Target, dUTP diphosphatase from Clostridium: MIKVKLINKNAKLPQRGREGDAGLDLYTCKTITIKSHETTAIPTGVCVELPYGMEAQIRPRSGISLNGFEDNYVRVILGTIDCNYRGEINIITYNQEDKDVTVPKGTKLAQMIINNINMESLTLVDELSKTERGLCGFGSSGTK
Starting binder, an 80-residue minibinder: GPGGRLSEEDKLAFYLAADADDEEAMFRVLAENLTSRNAARFARYVANLARDSGQKEVQEIAERLHRLFEERDAEERARQ

Backbone model:
Amino acid sequence: MIKVKLINKNAKLPQRGREGDAGLDLYTCKTITIKSHETTAIPTGVCVELPYGMEAQIRPRSGISLNGFEDNYVRVILGTIDCNYRGEINIITYNQEDKDVTVPKGTKLAQMIINNINMESLTLVDELSKTERGLCGFGSSGTK
Amino acid sequence: GPGGRLSEEDKLAFYLAADADDEEAMFRVLAENLTSRNAARFARYVANLARDSGQKEVQEIAERLHRLFEERDAEERARQ
């Protein structure tokens, strides 16, 4: 179970729009103007407590990426929430338009996806084991 | 602006009024800048946005504004 704290009355609990959706809808909690060609952190009023070994990704919604918000292209930049972060989640948003764009509070601007991550340590080595694919990156196989 | 769509400046004024639950200011922004038909459309859009986000007071205000501007639009069309 993921614990969620809402830190003001304008925050909304993230939720899936439909059963099986990968992401939880994430709403803005404050009306913000994003100046032309600037990037702004838009507050959500949401804080989460993630167990060790989990992260949350703040990701764009495809409909906004494709069609914009109110016909304006504002671009959500992916954010990462570490398991030790307890602060407010912000939606990092770039305004691609040649004019200022207003994003009102309560806008479903992004989504949050909670993932398990591998916490294995890295070990520096001089050599890696050999494989048939080896250093071939694009579907070719080594010759031997 | 020209009665069709709110400028970004007017949208900011409208949404700040909505943040304050100021129905009179919200009405004024729409009435001064849009035709009754377009004001009704915008109020419906805001009502839907407020419903989706759980903003009950703003939703109720926007629904009242929607009905008001629909009625005004109908009266204006009847007079021609």

The target is an enzyme that breaks down dUTP, which helps keep uracil out of DNA. The binder sits on a patch made of short strand segments (target Tyr27, Thr33, Val101, Thr102) and the loops around them. The patch is mixed in character: Glu70 and Asp71 carry negative charge, Lys105 and Lys108 carry positive charge, and Tyr27, Phe69 and Pro104 offer greasier surface. The binder meets it mainly with helix 1, helix 3 and the loop just after helix 3. Poses and binding effects alike are computed from modeled structures; none has been tested in the laboratory.

Each variant below is built on the current lead, the best design so far, which at first is the starting binder.

True or false: tyrosine in place of Leu12 would boost the binder's affinity for the target. Leu12, on helix 1, only grazes target Thr31, Thr33 and Thr102.
Prediction: False; affinity stays about level, and the lead is unchanged. Tyr12 rests against Thr31, but the pose shifts, and Lys11 and Tyr15 lose their contacts with target Glu70. The new contact may simply be offset by those losses.

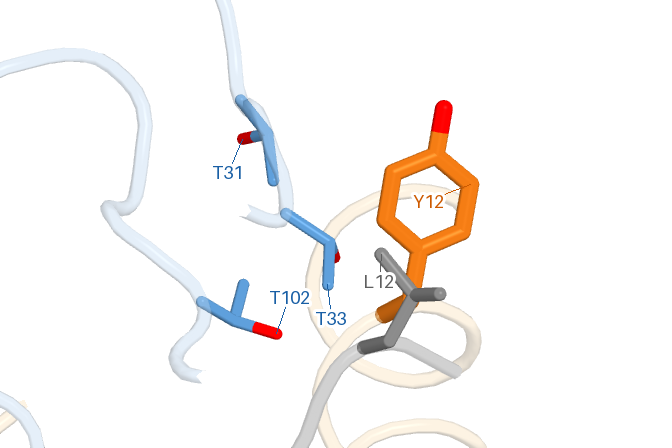
Tyrosine in place of binder Leu12, near target Thr31, Thr33 and Thr102, with the old side chain gray, the new one orange and the target's residues blue. The close-ups each come from a single predicted structure, whose polar contacts are dashed; the text follows the consensus of the predictions, so the two can differ.

What is the expected binding outcome of phenylalanine in place of Leu49, Asp52 and Gln55 together? Leu49 makes slight contact with target Pro104, Lys105 and Gly106. Asp52 forms a salt bridge with Lys108, and Gln55 hydrogen-bonds to the backbone of Lys105 and lies against that residue.
Prediction: Probably much diminished binding; the lead stays. The model finds no reliable placement for this variant. Two polar side chains, one of them charged, give way to greasy rings beside lysines, a likely mismatch, though the three substitutions cannot be separated.

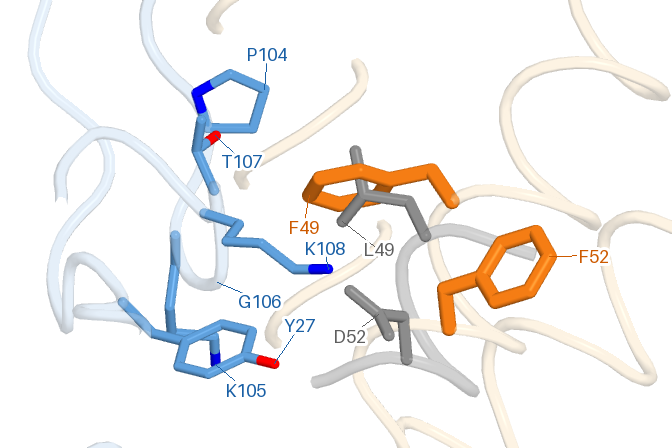
Phenylalanine in place of binder Leu49 and Asp52, near target Tyr27, Pro104, Lys105, Gly106, Thr107 and Lys108.

If asparagine took the place of Ser53, would you call the result a stronger or weaker binder? Ser53, on helix 3, nestles against target Tyr27 and Gly106.
Prediction: Weaker, so the lead stays. Asn53 gains hydrogen bonds, from its side chain to the backbone of Gly106 and Lys108 and from its own backbone to Lys12. Yet the pose moves, and Tyr15 and Tyr45 lose their hydrogen bonds to Glu70. The bulkier side chain probably disturbs a close fit.

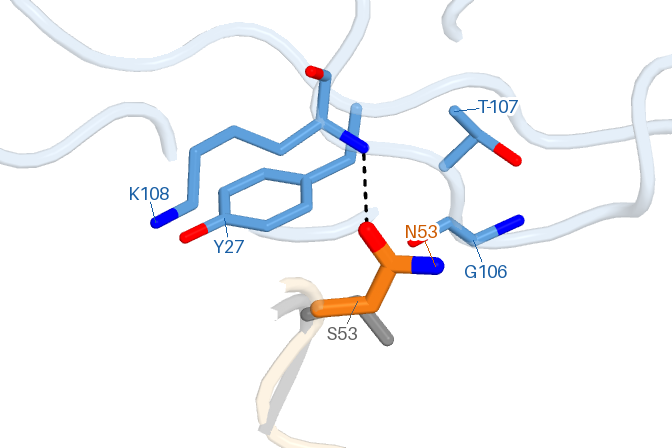
Asparagine in place of binder Ser53, near target Tyr27, Gly106, Thr107 and Lys108, with the old binder laid onto the new pose.

True or false: phenylalanine in place of Tyr45 would boost the binder's affinity for the target. Tyr45, on helix 3, hydrogen-bonds to target Glu70 and packs against it.
Prediction: True; affinity goes up, and this variant becomes the current lead. Phe45 now lies along target residues Ser65 to Gly68, while Arg5 switches its salt bridge from Asp71 to Glu70. Several polar contacts to Glu70 disappear, so the contacts alone don't explain the gain.

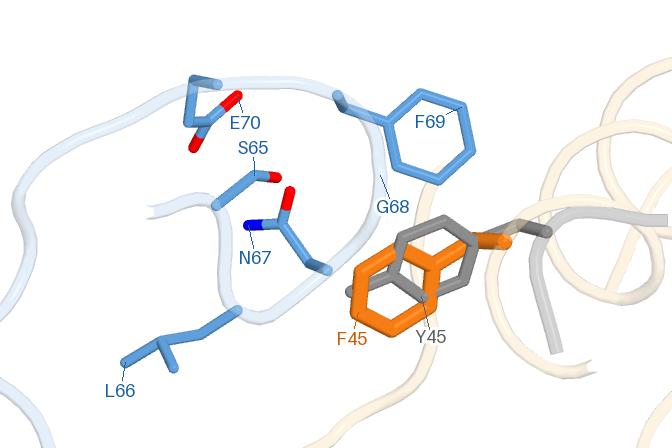
Phenylalanine in place of binder Tyr45, near target Ser65, Leu66, Asn67, Gly68, Phe69 and Glu70.

What is the expected binding outcome of leucine in place of Arg5, leucine in place of Phe45 and glutamate in place of Gln55? In the lead, Arg5 pairs with target Glu70 and touches Phe69, Phe45 covers Ser65 to Gly68, and Gln55 holds the backbone of Lys105.
Prediction: Probably much diminished binding; the lead stays. No dependable pose emerges. The variant gives up a positive charge facing Glu70 and an aromatic ring at once, and either loss could contribute.

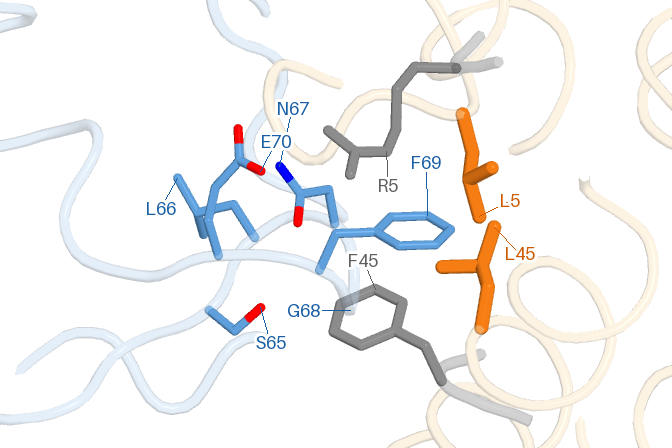
Leucine in place of binder Arg5 and Phe45, near target Ser65, Leu66, Asn67, Gly68, Phe69 and Glu70, with the variant laid onto the earlier design's pose.

If arginine replaced Lys11, lysine replaced Arg51 and arginine replaced Ala78, would you call the result a stronger or weaker binder? Lys11 has only marginal contact with target Asn67 and Thr102; Arg51 and Ala78 have no lasting contact with the target.
Prediction: Stronger, and all three substitutions carry forward in the new lead. Arg11 forms a salt bridge with Glu70 and hydrogen-bonds to the backbone of Thr102, and Tyr15 regains its hydrogen bond to Glu70. Arginine's larger charged group may serve both partners better than lysine, but the gain belongs to the set.

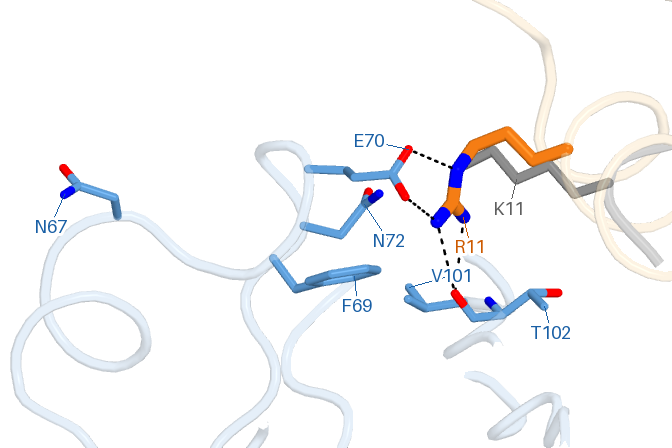
Arginine in place of binder Lys11, near target Asn67, Phe69, Glu70, Asn72, Val101 and Thr102.

True or false: leucine in place of Pro2 would boost the binder's affinity for the target. Pro2 lies in the loop before helix 1 and has no steady contact with the target.
Prediction: False; affinity goes down, and the lead stays. Leu2 doesn't touch the target either, but the pose shifts and Glu8 loses its contacts with Asp100, Val101 and the Thr102 side chain. Perhaps losing proline's rigidity loosens this end of the binder.

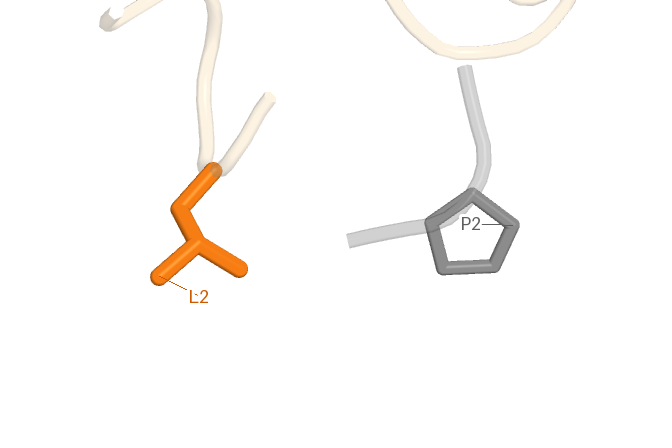
Leucine in place of binder Pro2, with the old binder laid onto the new pose and no target residue close enough to be drawn.

What is the expected binding outcome of aspartate in place of Glu8? Glu8, on helix 1, packs against target Asp100 and Val101 and hydrogen-bonds to both the side chain and the backbone of Thr102.
Prediction: Probably much diminished binding; the lead stays. The model no longer settles on a trustworthy pose. Aspartate keeps the negative charge but is shorter, so it likely reaches Thr102 less well.

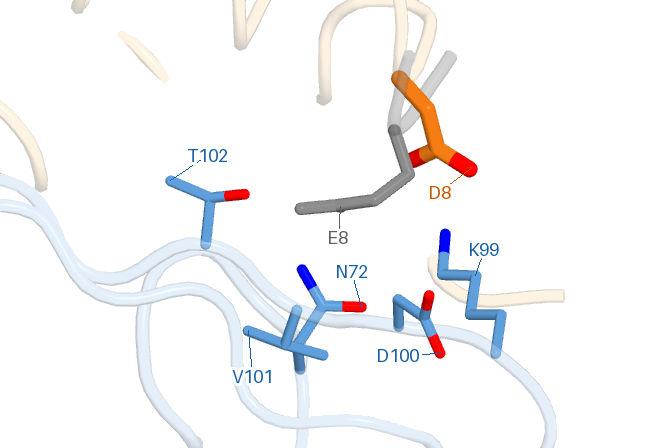
Aspartate in place of binder Glu8, near target Asn72, Lys99, Asp100, Val101 and Thr102.

If leucine replaced Pro2, tyrosine replaced Leu12 and glutamate replaced Asp52, would you call the result a stronger or weaker binder? Pro2 is free of the target, Leu12 grazes Thr33 and Thr102, and Asp52 hydrogen-bonds to Tyr27, packs on it and pairs with Lys108.
Prediction: Weaker, so the lead stays. Glu52 keeps the salt bridge with Lys108 but loses Tyr27, and Tyr12 touches no more than Leu12 did. The longer acid may suit this spot less well, but the leucine at position 2 is already predicted to weaken binding by itself.

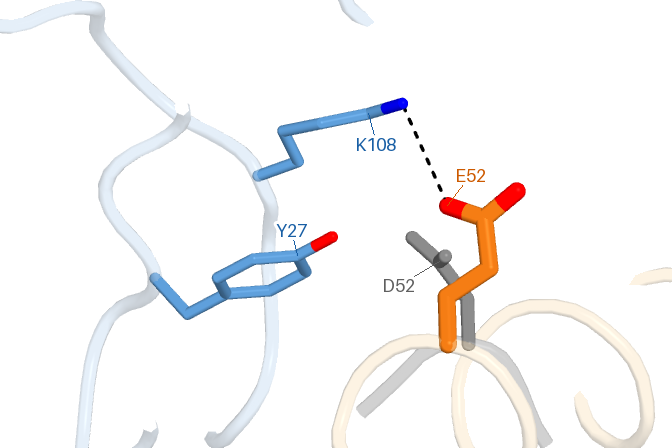
Glutamate in place of binder Asp52, near target Tyr27 and Lys108.

True or false: arginine in place of Glu8, glutamine in place of Arg11 and serine in place of Tyr15 would boost the binder's affinity for the target. Glu8 holds Thr102, Arg11 pairs with Glu70 and bonds to the backbone of Thr102, and Tyr15 contacts Glu70 and Pro104.
Prediction: False; affinity drops sharply, and the lead stays. No convincing pose is found. Charge is reversed at one site, removed at another, and a large aromatic ring is lost at a third; the variant can't say which matters most.

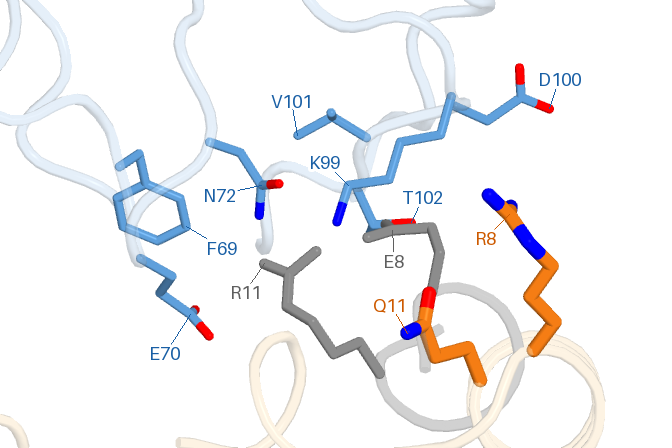
Arginine in place of binder Glu8 and glutamine in place of Arg11, near target Phe69, Glu70, Asn72, Lys99, Asp100, Val101 and Thr102, with the variant laid onto the earlier design's pose.

What is the expected binding outcome of alanine in place of Arg11? Arg11 forms a salt bridge with target Glu70, packs on it, and hydrogen-bonds to the backbone of Thr102.
Prediction: Probably much diminished binding; the lead stays. The pose becomes unreliable. Alanine has neither the charge nor the length to replace those contacts, and here nothing else changes, so the loss traces to this position.

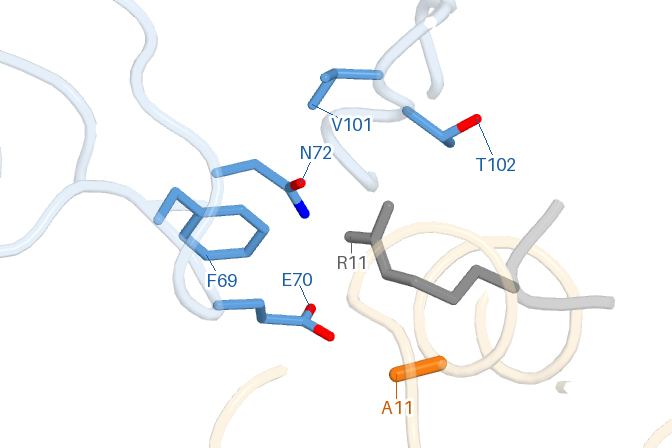
Alanine in place of binder Arg11, near target Phe69, Glu70, Asn72, Val101 and Thr102, with the variant laid onto the earlier design's pose.

If asparagine took the place of Ser53 in this newer lead, would you call the result a stronger or weaker binder? Ser53 still sits against target Tyr27 and Gly106.
Prediction: Much weaker, so the lead stays. Asn53 bonds to Lys12 and Lys108, but the pose shifts again: Arg11 lets go of the Thr102 backbone and Tyr15 loses Glu70. Extra bulk at a snug position is again the likely cause.

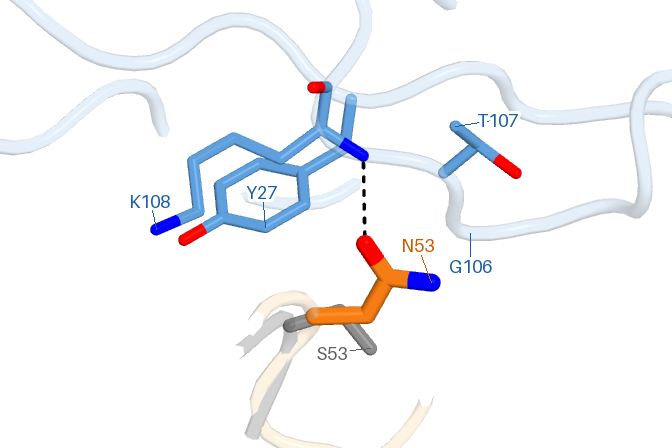
Asparagine in place of binder Ser53 in the newer lead, near target Tyr27, Gly106, Thr107 and Lys108, with the old binder laid onto the new pose.

True or false: lysine in place of Arg11, alanine in place of Glu24 and tyrosine in place of Phe45 would boost the binder's affinity for the target. Arg11 holds Glu70 and the Thr102 backbone, Glu24 has no steady target contact, and Phe45 now packs on Phe69 and Glu70.
Prediction: False; affinity goes down, and the lead stays. Lys11 keeps the salt bridge with Glu70 but not the bond to Thr102, while Tyr45 regains a hydrogen bond to Glu70. The lost second anchor at position 11 may contribute, though the substitutions come as a group.

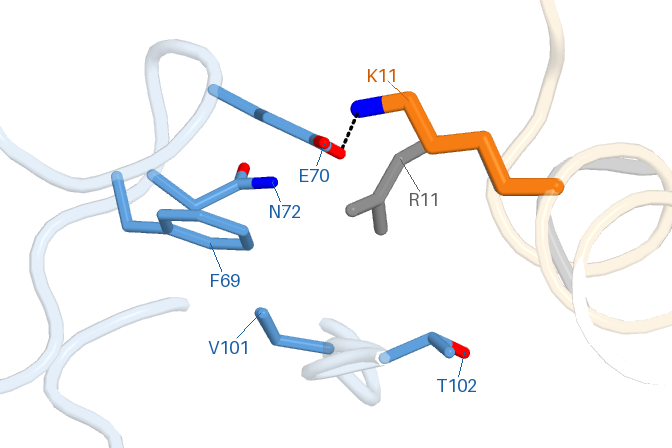
Lysine in place of binder Arg11, near target Phe69, Glu70, Asn72, Val101 and Thr102.

What is the expected binding outcome of glycine in place of Arg5, lysine in place of Arg11 and aspartate in place of Gln55? Arg5 now only brushes target Glu70 and Asp71, Arg11 holds Glu70 and Thr102, and Gln55 holds the backbone of Lys105.
Prediction: Probably much diminished binding; the lead stays. The model offers no firm pose, so the contacts can't show which substitution does the damage.

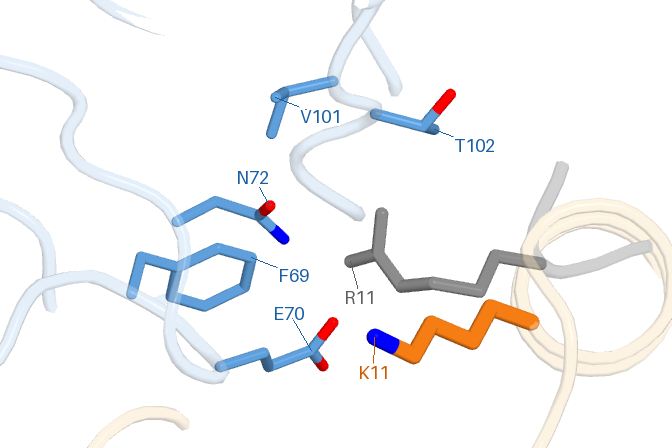
Lysine in place of binder Arg11, in the variant that also changes Arg5 and Gln55, near target Phe69, Glu70, Asn72, Val101 and Thr102.

If serine replaced Thr35, histidine replaced Phe45 and methionine replaced Leu49, would you call the result a stronger or weaker binder? Thr35 has no steady target contact, Phe45 packs on Phe69 and Glu70, and Leu49 packs on Phe69.
Prediction: Stronger, and all three substitutions carry forward in the new lead. His45 hydrogen-bonds to Glu70 while still packing on it, and Met49 stays against Phe69. An aromatic ring that is also polar plausibly suits the acidic Glu70, but the credit is shared.

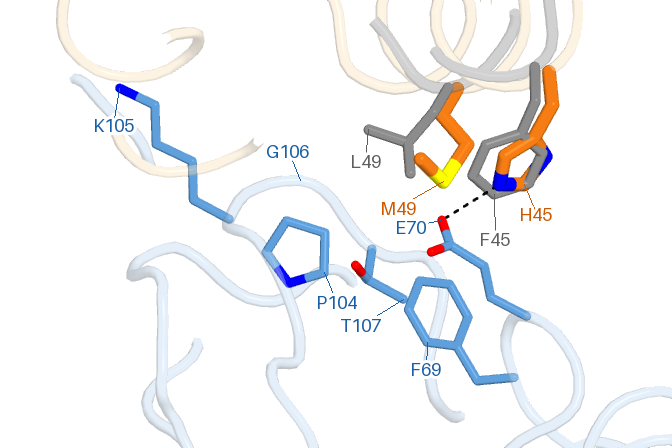
Histidine in place of binder Phe45 and methionine in place of Leu49, near target Phe69, Glu70, Pro104, Lys105, Gly106 and Thr107.

True or false: arginine in place of Glu8 would boost the binder's affinity for the target. Glu8 packs on target Asp100 and Val101 and hydrogen-bonds to Thr102, through both its side chain and its backbone.
Prediction: False; affinity drops sharply, and the lead stays. Arg8 touches only Asp100, and both Arg11 and Leu12 lose contacts with Thr102. Replacing the acid with a larger, positively charged side chain likely breaks up this cluster.

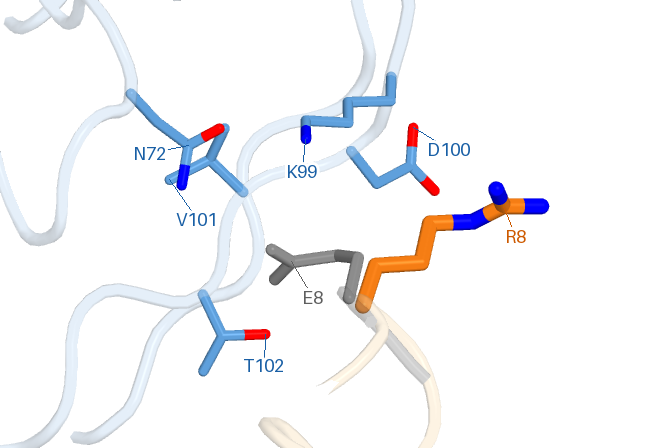
Arginine in place of binder Glu8, near target Asn72, Lys99, Asp100, Val101 and Thr102.

The best design overall is therefore the lead with Ser35, His45 and Met49, which also carries Arg11, Lys51 and Arg78. It is predicted to bind far better than the starting binder, with a confidently modeled interface.

Final binder: GPGGRLSEEDRLAFYLAADADDEEAMFRVLAENLSSRNAARFARHVANMAKDSGQKEVQEIAERLHRLFEERDAEERRRQ

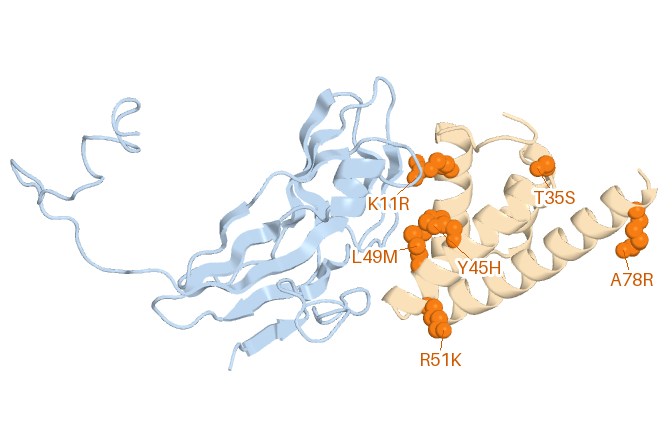
The whole final complex, with the target pale blue, the binder pale orange, and the side chains that differ from the start shown as orange spheres.

What does this target want from a binder? The predictions favor a helix 1 that grips Glu70 and Thr102 together. Position 8 wants glutamate: shorter aspartate and positively charged arginine each fare far worse alone. Position 11 wants a long, positively charged side chain, best as arginine; alanine alone is badly damaging, and lysine appears only in weaker combinations once arginine is there. Tyr15 is worth keeping for Glu70 and Pro104, though its only replacement, serine, is tried alongside other changes.

On helix 3, position 45 favors an aromatic ring. Phenylalanine beats tyrosine on its own, and histidine does well in a group. Position 49 accepts leucine or methionine against Phe69. Asp52 suits Tyr27 and Lys108, though its replacements are never isolated. Position 53 should stay small, since asparagine weakens the binder in two different leads, even while adding hydrogen bonds. Gln55 is best left alone, as every variant that changes it does far worse, always with other substitutions present.

Above all, the predictions advise against trading away the partners of Glu70 and Thr102, adding bulk at position 53, or judging a substitution only by the contacts it gains. Even Pro2, which never touches the target, is predicted to matter.